Interviewer: This site on Cmr5, a protein of the bacterial CRISPR type III-B/RAMP module, mixes hydrophobic side chains with acids and bases on a mostly helical surface. A binder has to cover the greasy parts without leaving charges buried and unpaired.

The target sequence is: MRTLDQIRAEFAWKRISEHAATLLAEAQRQDEKKAEKQAAKEFEKYAKLAKGVPALVMSNGLLQTLAFLEAKGQKNPEHARLLEDIRSWLVGRDALVLPAQTHNFQQAMTALVGMDTLSYQRATEETQAILRWIRQLADTL

The starting minibinder, 94 residues long, is: DDEDDELDAEELRLIMLKVLAAVFAFAKSSDEDERRKNGRLLVRLIIRVVRLAKKNPGKKLSKKSRQRIKRFLRLFLIFFRLMSDRRRRSDRDQ

Folding the sequences together gives this model.
């Protein structure tokens, strides 16, 4: 049986490596010499975002941070991806934070707004825990 | 002494993206031929990362870039160990 932190690390690796593969595959479809370097720059935007979001959660709280990511994600794919990474973890059976049927941003916010204080604090702590791994792995670039 | 510290930062970024993509491809491989092919690609890319981390003549990475490579290699070993542990304990597939 693995510890929860080992499971967090594996989740973060899978999400980040999948993100890299997706960006690279998209670049290769464009058949341009600069497309791969542009994909690397797009991944860097995600990495820079991931470095700052933990502090944003601490200063503004979880709800405001998720709303920020959603709003920016309308035009900035890296924000949308990071939001999806966070939601996917919190919905998962390993985190046990959000109901399994939380499929989108509005459902996540509804669940979070309806939580009692202890559950909301746990949701915030779990978000910080997964972001610690995401940030560490993304910071390798 | 510190003039060429930021050489190949763009190239390092691309190589690291390719490493991450290769990690994903290796993890998703289902048959032995595909796994071997993706494994060889991953090894080749890791060797290239290690060469960039060396203090060899020609192009020296910045201190910041060398620390990024070291951190990546440590985290890569953690991930590989986690995947190896699951594969050794996966007796439910038939």
């Amino acid at each position: 049986m693995r510890t929860l932190d080992q499971i967090r690390a594996e989740f973060a690796w899978k999400r980040i490596s999948e993100h890299a593969a997706t960006l690279l595959a998209e670049a290769q479809r464009q058949d341009e010499k600069k497309a791969e370097k542009q994909a690397a720059k797009e991944f860097e935007k995600y990495a820079k975002l991931a470095k700052g979001v933990p502090a944003l959660v601490m200063s503004n709280g979880l709800l405001q941070t998720l709303a920020f990511l959603e709003a920016k994600g309308q035009k900035n794919p890296e924000h949308a991806r990071l939001l999806e990474d966070i939601r996917s973890w919190l919905v998962g059976r390993d985190a046990l934070v959000l109901p399994a049927q939380t499929h989108n941003f509005q459902q996540a916010m509804t669940a979070l707004v309806g939580m009692d204080t202890l559950s909301y604090q746990r949701a915030t702590e779990e978000t910080q825990a997964i972001l610690r791994w995401i940030r560490q792995l993304a910071d390798t670039l | 002494d510190d003039e060429d510290d930021e050489l190949d930062a763009e190239e390092l970024r691309l190589i690291m993206l390719k490493v991450l993509a290769a990690v994903f491809a290796f993890a998703k491989s289902s048959d032995e031929d595909e796994r071997r092919k993706n494994g060889r690609l991953l090894v080749r890319l890791i060797i290239r990362v290690v060469r960039l981390a060396k203090k060899n003549p020609g192009k020296k990475l910045s201190k910041k870039s060398r620390q990024r490579i070291k951190r990546f290699l440590r985290l890569f070993l953690i991930f590989f160990r986690l995947m190896s542990d699951r594969r050794r304990r996966s007796d439910r597939d038939q």

What kind of evidence do we have?

Designer: Every structure and binding effect here is computed, not measured. Each step alters the best design so far, called the reference, and is compared with it.

Interviewer: What does K18→Q, in binder helix 1, do?

Designer: It is predicted to be neutral, so the reference stays. Lysine forms a salt bridge with target E36, while glutamine hydrogen-bonds to that acid and rests against target L24. These contacts may make up for the lost charge pair.

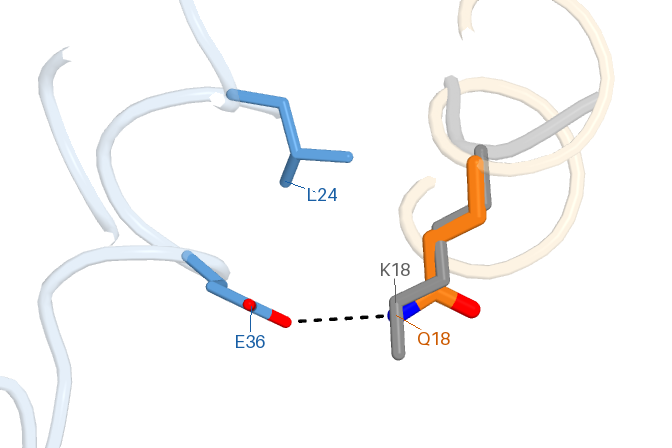
K18→Q beside target L24 and E36, with the old side chain gray, the new one orange and target residues blue. Dashes in these pictures mark polar contacts in a single prediction; the text goes by what most predictions agree on, which may be fewer bonds.

Interviewer: How about L14→H/L75→W, in helices 1 and 3?

Designer: The pair ranks worse. Position 14 shifts from target E36 to K37, while tryptophan keeps leucine's contact with target L137. Binder R13 also loses its packing and salt bridge with target E44. That loss could matter, but neither replacement can be blamed alone.

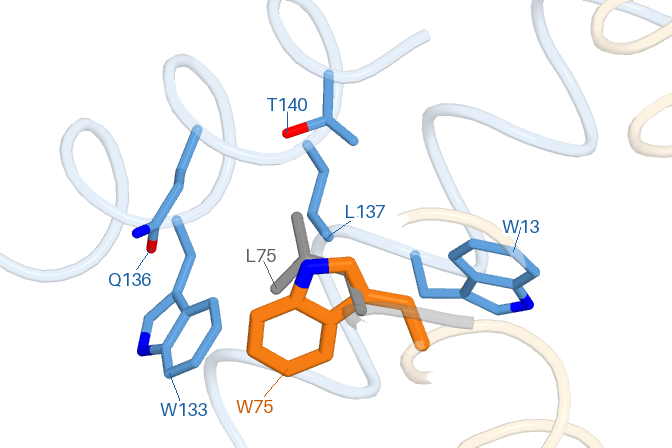
L75→W with target W13, W133, Q136, L137 and T140.

Interviewer: And R13→F, in helix 1?

Designer: It is predicted to bind worse. The ring lies against target A40, F43, E44 and L141, but cannot form arginine's salt bridge with E44. Binder L17 and L20 also lose some packing. Extra hydrophobic surface apparently does not repay those losses.

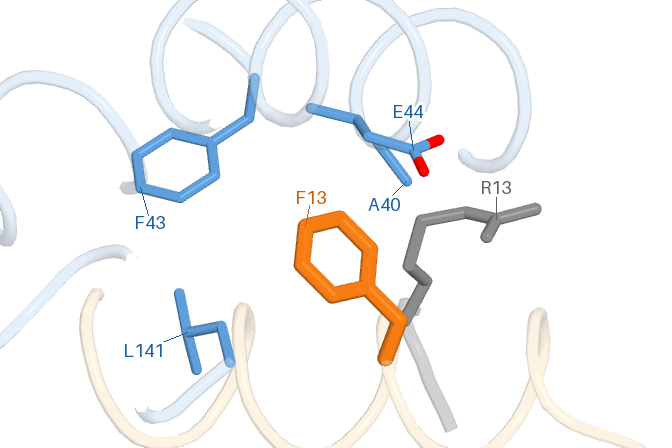
R13→F with target A40, F43, E44 and L141.

Interviewer: What happens with A21→W/R71→Y?

Designer: That ranks far worse, and no reliable binding arrangement emerges. In the reference, binder A21 in helix 1 meets the target's own A21, and binder R71 in helix 3 pairs with target D139. Tryptophan may crowd a close approach between helices, and tyrosine removes a charge, but their effects are not separated.

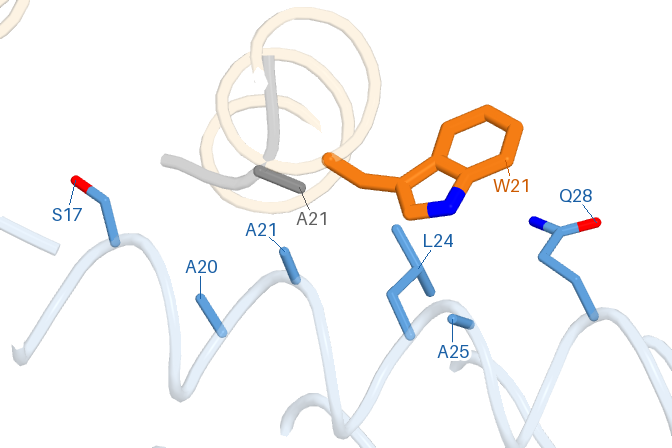
Binder A21→W with target S17, A20, A21, L24, A25 and Q28.

Interviewer: What about L17→K, in helix 1?

Designer: It is predicted to be strongly deleterious. Leucine sits among target A20, A39, A40 and F43, whereas the lysine variant cannot be placed with confidence. Burying a charge in this nonpolar patch is probably costly.

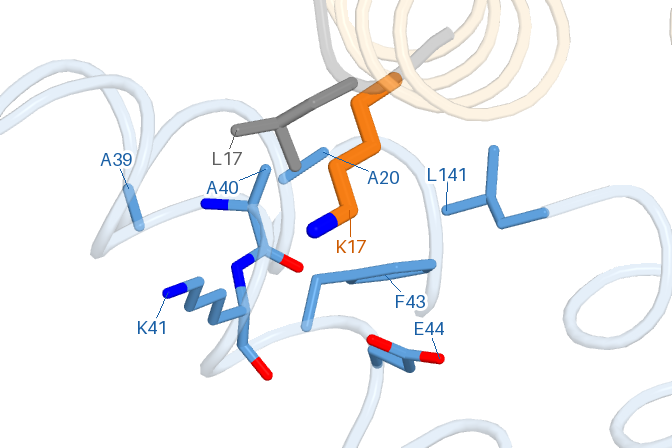
L17→K laid onto the reference pose, near target A20, A39, A40 and F43.

Interviewer: How does L75→I fare in helix 3?

Designer: It ranks about the same and is not kept. Isoleucine retains target L137 and also reaches W13 and T140, but binder F72 loses target W13 and binder L20 loses target I16. The gains and losses may cancel.

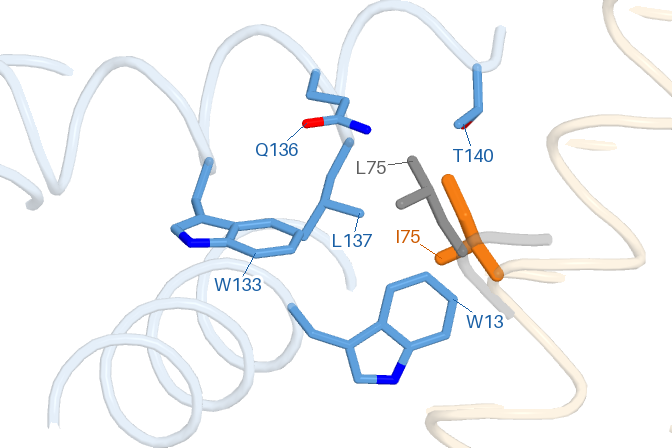
L75→I with target W13, W133, Q136, L137 and T140.

Interviewer: And L75→M?

Designer: This too is predicted to be neutral, so leucine stays. Methionine leans on target L137 as leucine does, with some reshuffling of neighboring contacts. The position seems tolerant of medium-sized hydrophobic side chains.

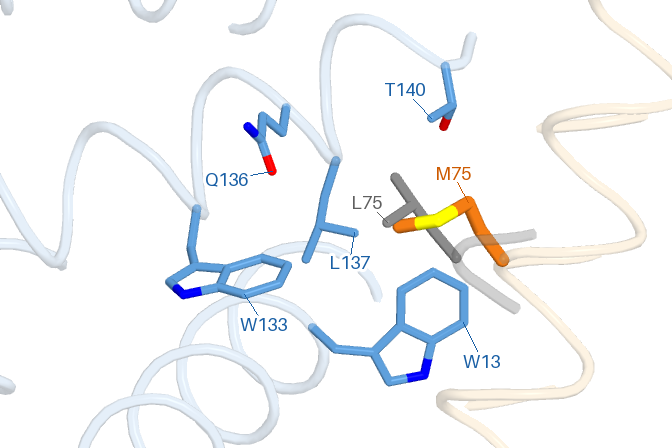
L75→M with target W13, W133, Q136, L137 and T140.

Interviewer: What comes of K18→D/R86→F?

Designer: The variant is predicted to bind far worse, and its placement is uncertain. Binder K18 pairs with target E36 in the reference, and R86 in helix 3 pairs with target E10, though near the positive target R2. Both bridges become impossible. Aspartate may also repel E36, unlike the tolerated glutamine, but this step does not isolate that effect.

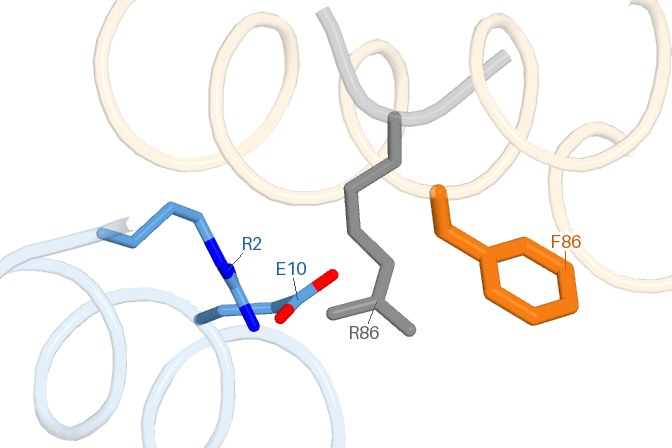
R86→F laid onto the reference pose, with target R2 and E10.

Interviewer: How about K28→E/F76→L, in helices 1 and 3?

Designer: Together they rank better and become the reference. Lysine has no steady target contact, while glutamate just grazes target K14, an opposite charge. Leucine takes over phenylalanine's contact with target W13, though binder F72 loses its own. Charge matching, fit around the tryptophan, or both could be responsible.

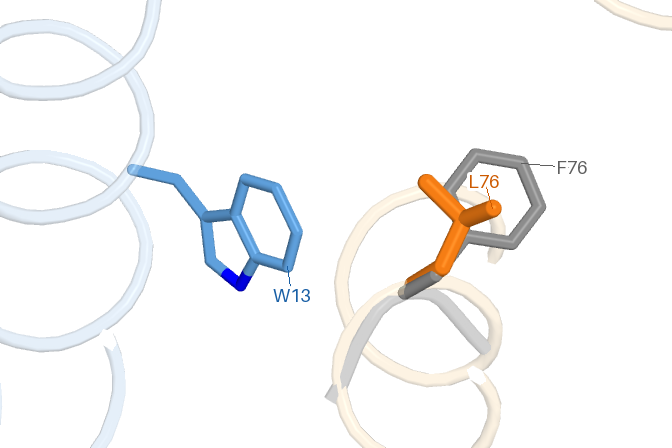
F76→L beside target W13.

Interviewer: What does F24→K do in helix 1?

Designer: It is predicted to be deleterious. Phenylalanine spans target S17, E18 and A21, and lysine keeps S17 and E18 but loses A21. Even with an acid nearby, a broad ring seems to suit this surface better than a flexible, charged chain.

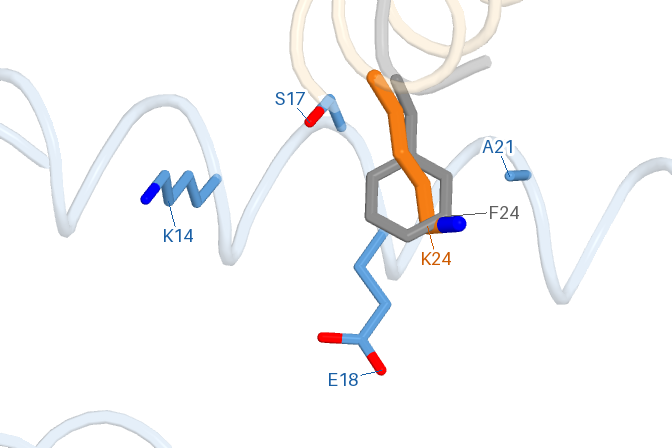
F24→K with target K14, S17, E18 and A21.

Interviewer: And L17→N?

Designer: It ranks far worse, with no dependable model of the complex. Asparagine is close to leucine in size, but its amide would find few hydrogen-bond partners around target A20, A39, A40 and F43. Alongside the lysine result, this suggests that polarity is unwelcome here even without a charge.

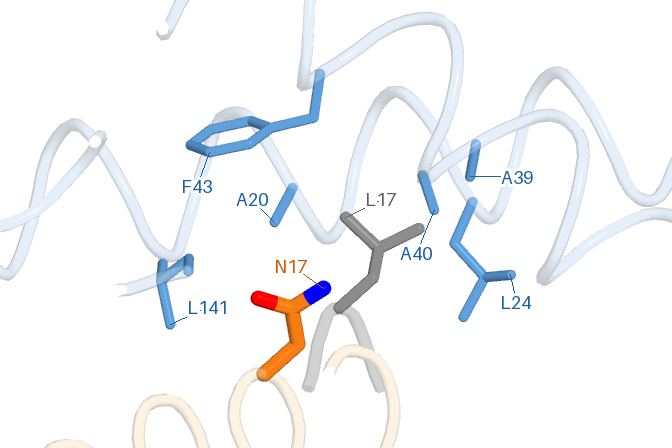
L17→N with target A20, L24, A39, A40, F43 and L141.

Interviewer: What about L52→V, in helix 2?

Designer: That is predicted to be beneficial and is carried forward. Neither side chain steadily touches the target. Elsewhere, binder E10 gains a salt bridge with target K41, and binder R68 loses contact with target T140. The binder's helices may settle differently, but no direct contact explains the gain.

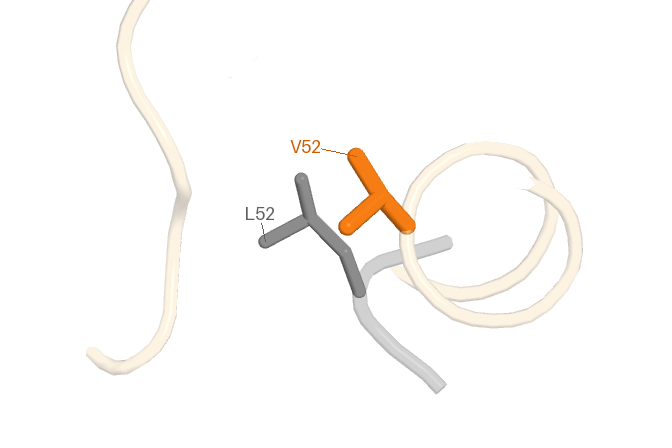
L52→V, with no target residue close enough to be drawn.

Interviewer: How does R68→K fare in helix 3?

Designer: It is predicted to bind better and becomes the reference. Both side chains sit near the like charge of target K51, but lysine also lies against target D139 and L141 and forms a salt bridge with D139. Binder I69 gains target L141 as binder M16 loses it. The slimmer charged group may fit this loop more easily.

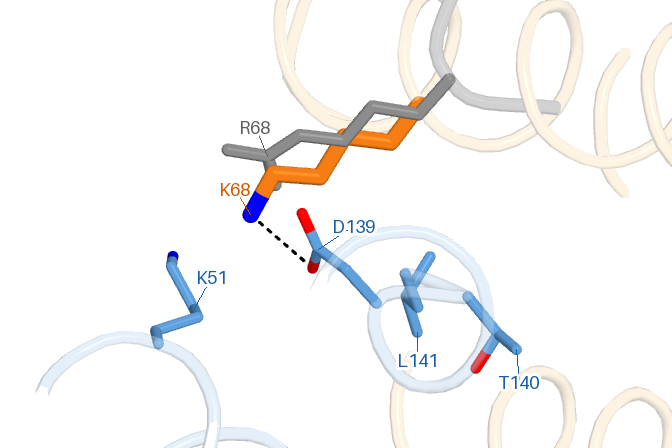
R68→K with target K51, D139, T140 and L141.

Interviewer: What follows from E10→N/E28→R, both in helix 1?

Designer: The combination ranks far worse. Binder E10's bridge to target K41 disappears, as does binder E28's light touch on target K14, and neither new residue finds a steady partner. Acids facing these lysines appear useful, though the share of each is unknown.

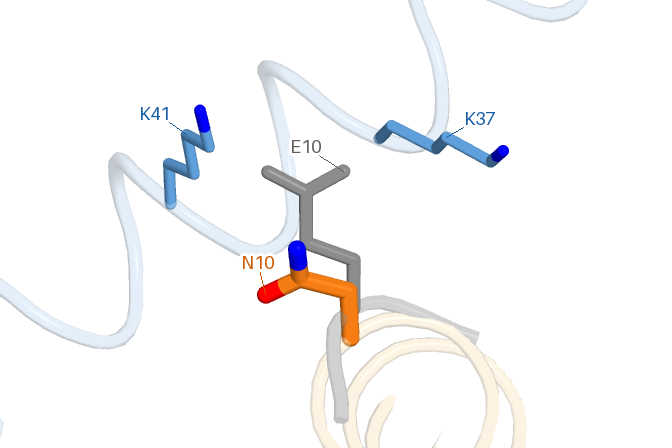
Binder E10→N with target K37 and K41.

Interviewer: And F80→A, in helix 3?

Designer: It is predicted to be strongly deleterious. Neither residue has a lasting target contact, but binder K68 loses its packing against target D139, and binder M16 moves from target T140 to L141. Perhaps the ring supports the binder's fold, so that removing it disturbs the interface indirectly.

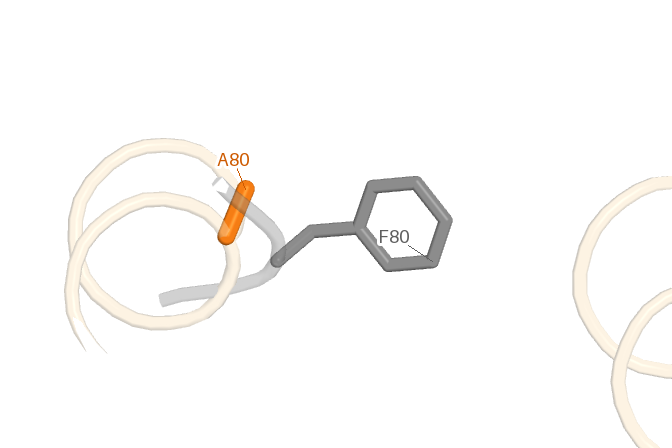
F80→A, with no target residue near enough to be shown.

Interviewer: What does M83→W do in the same helix?

Designer: It ranks better and is kept in the reference. Neither methionine nor tryptophan consistently meets the target. Binder L82 gains contact with target E10, while binder R86 loses its bridge to that acid. The larger side chain may reposition this end of the helix, though the contacts leave the cause unclear.

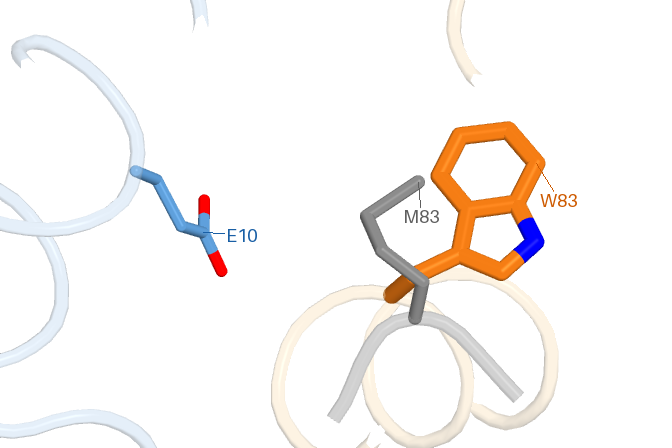
M83→W with target E10.

Interviewer: How about its neighbor, L82→V?

Designer: This variant is predicted to bind worse. Leucine reaches target Q6, A9 and E10, while valine holds none of them, probably because it is shorter. Binder R86 regains its bridge to target E10, but also comes near the positive target R2 again.

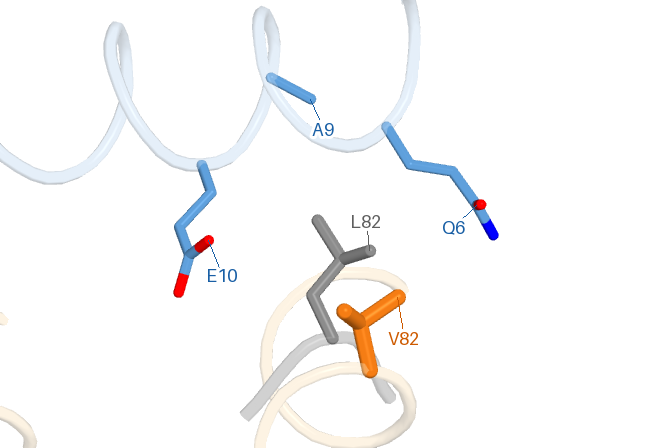
L82→V with target Q6, A9 and E10.

Interviewer: What happens with F24→L/A25→H, in helix 1?

Designer: They rank far worse. Leucine keeps target S17 and E18 but loses target A21, as lysine does at this position. Histidine only brushes that alanine, where binder A25 has no steady contact. This fits a preference for the ring at 24, although histidine may carry its own cost.

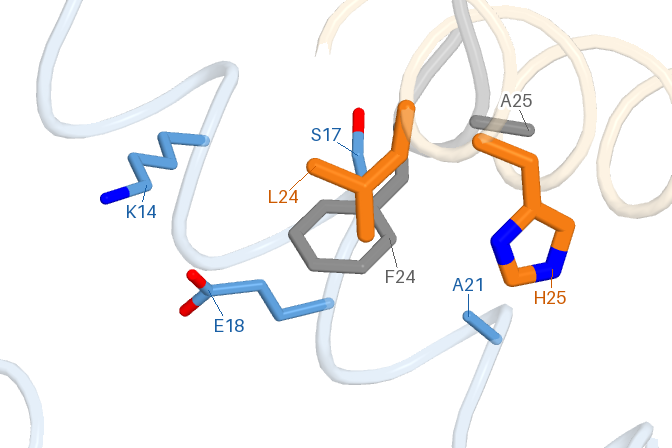
F24→L/A25→H with target K14, S17, E18 and A21.

Interviewer: And L76→M, in helix 3?

Designer: It is predicted to bind far worse. Methionine touches target W13 just as leucine does, while binder L12 loses target L141 and binder L20 loses target T140, among other shifts. Leucine's branched shape may matter, but the contacts do not explain so large a drop.

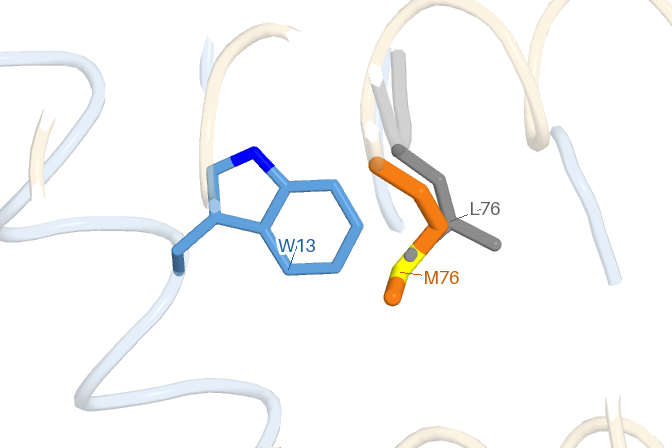
L76→M beside target W13.

Interviewer: Which design comes out best overall?

Designer: The one carrying K28→E/L52→V/R68→K/F76→L/M83→W. It ranks far better than the start, and its interface is predicted with confidence.

Its sequence is: DDEDDELDAEELRLIMLKVLAAVFAFAESSDEDERRKNGRLLVRLIIRVVRVAKKNPGKKLSKKSRQKIKRFLRLLLIFFRLWSDRRRRSDRDQ

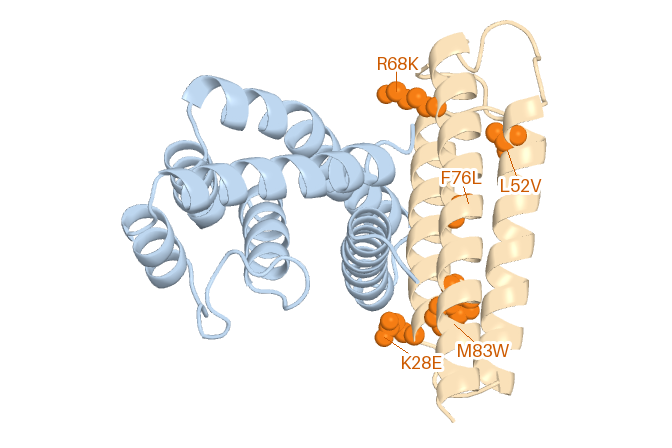
The whole final complex, with the target pale blue, the binder pale orange and side chains that differ from the start as orange spheres.

Interviewer: So what does this target want from a binder?

Designer: The predictions favor a hydrophobic face built from helices 1 and 3. In helix 1, that means leucine at 17 against target F43 and the surrounding alanines, and phenylalanine at 24 across target S17, E18 and A21. A small residue at binder position 21 is probably safest, though the evidence comes from a paired replacement.

In helix 3, they favor leucine over methionine at 76, against target W13, and leucine's reach at 82, toward target Q6, A9 and E10. Binder position 75 accepts leucine, isoleucine or methionine.

Around that face, they favor complementary charges: binder R13 with target E44, binder K68 and probably R71 with target D139, and, judging from paired replacements, binder E10 and E28 toward target K41 and K14. Binder position 18 can meet target E36 with either lysine or glutamine. Away from direct contact, binder V52, F80 and W83 are preferred, possibly because they shape the scaffold.

The predictions argue against polar residues at binder position 17, giving up the ring at 24 or 80, shortening 82, and trading a salt bridge for aromatic bulk.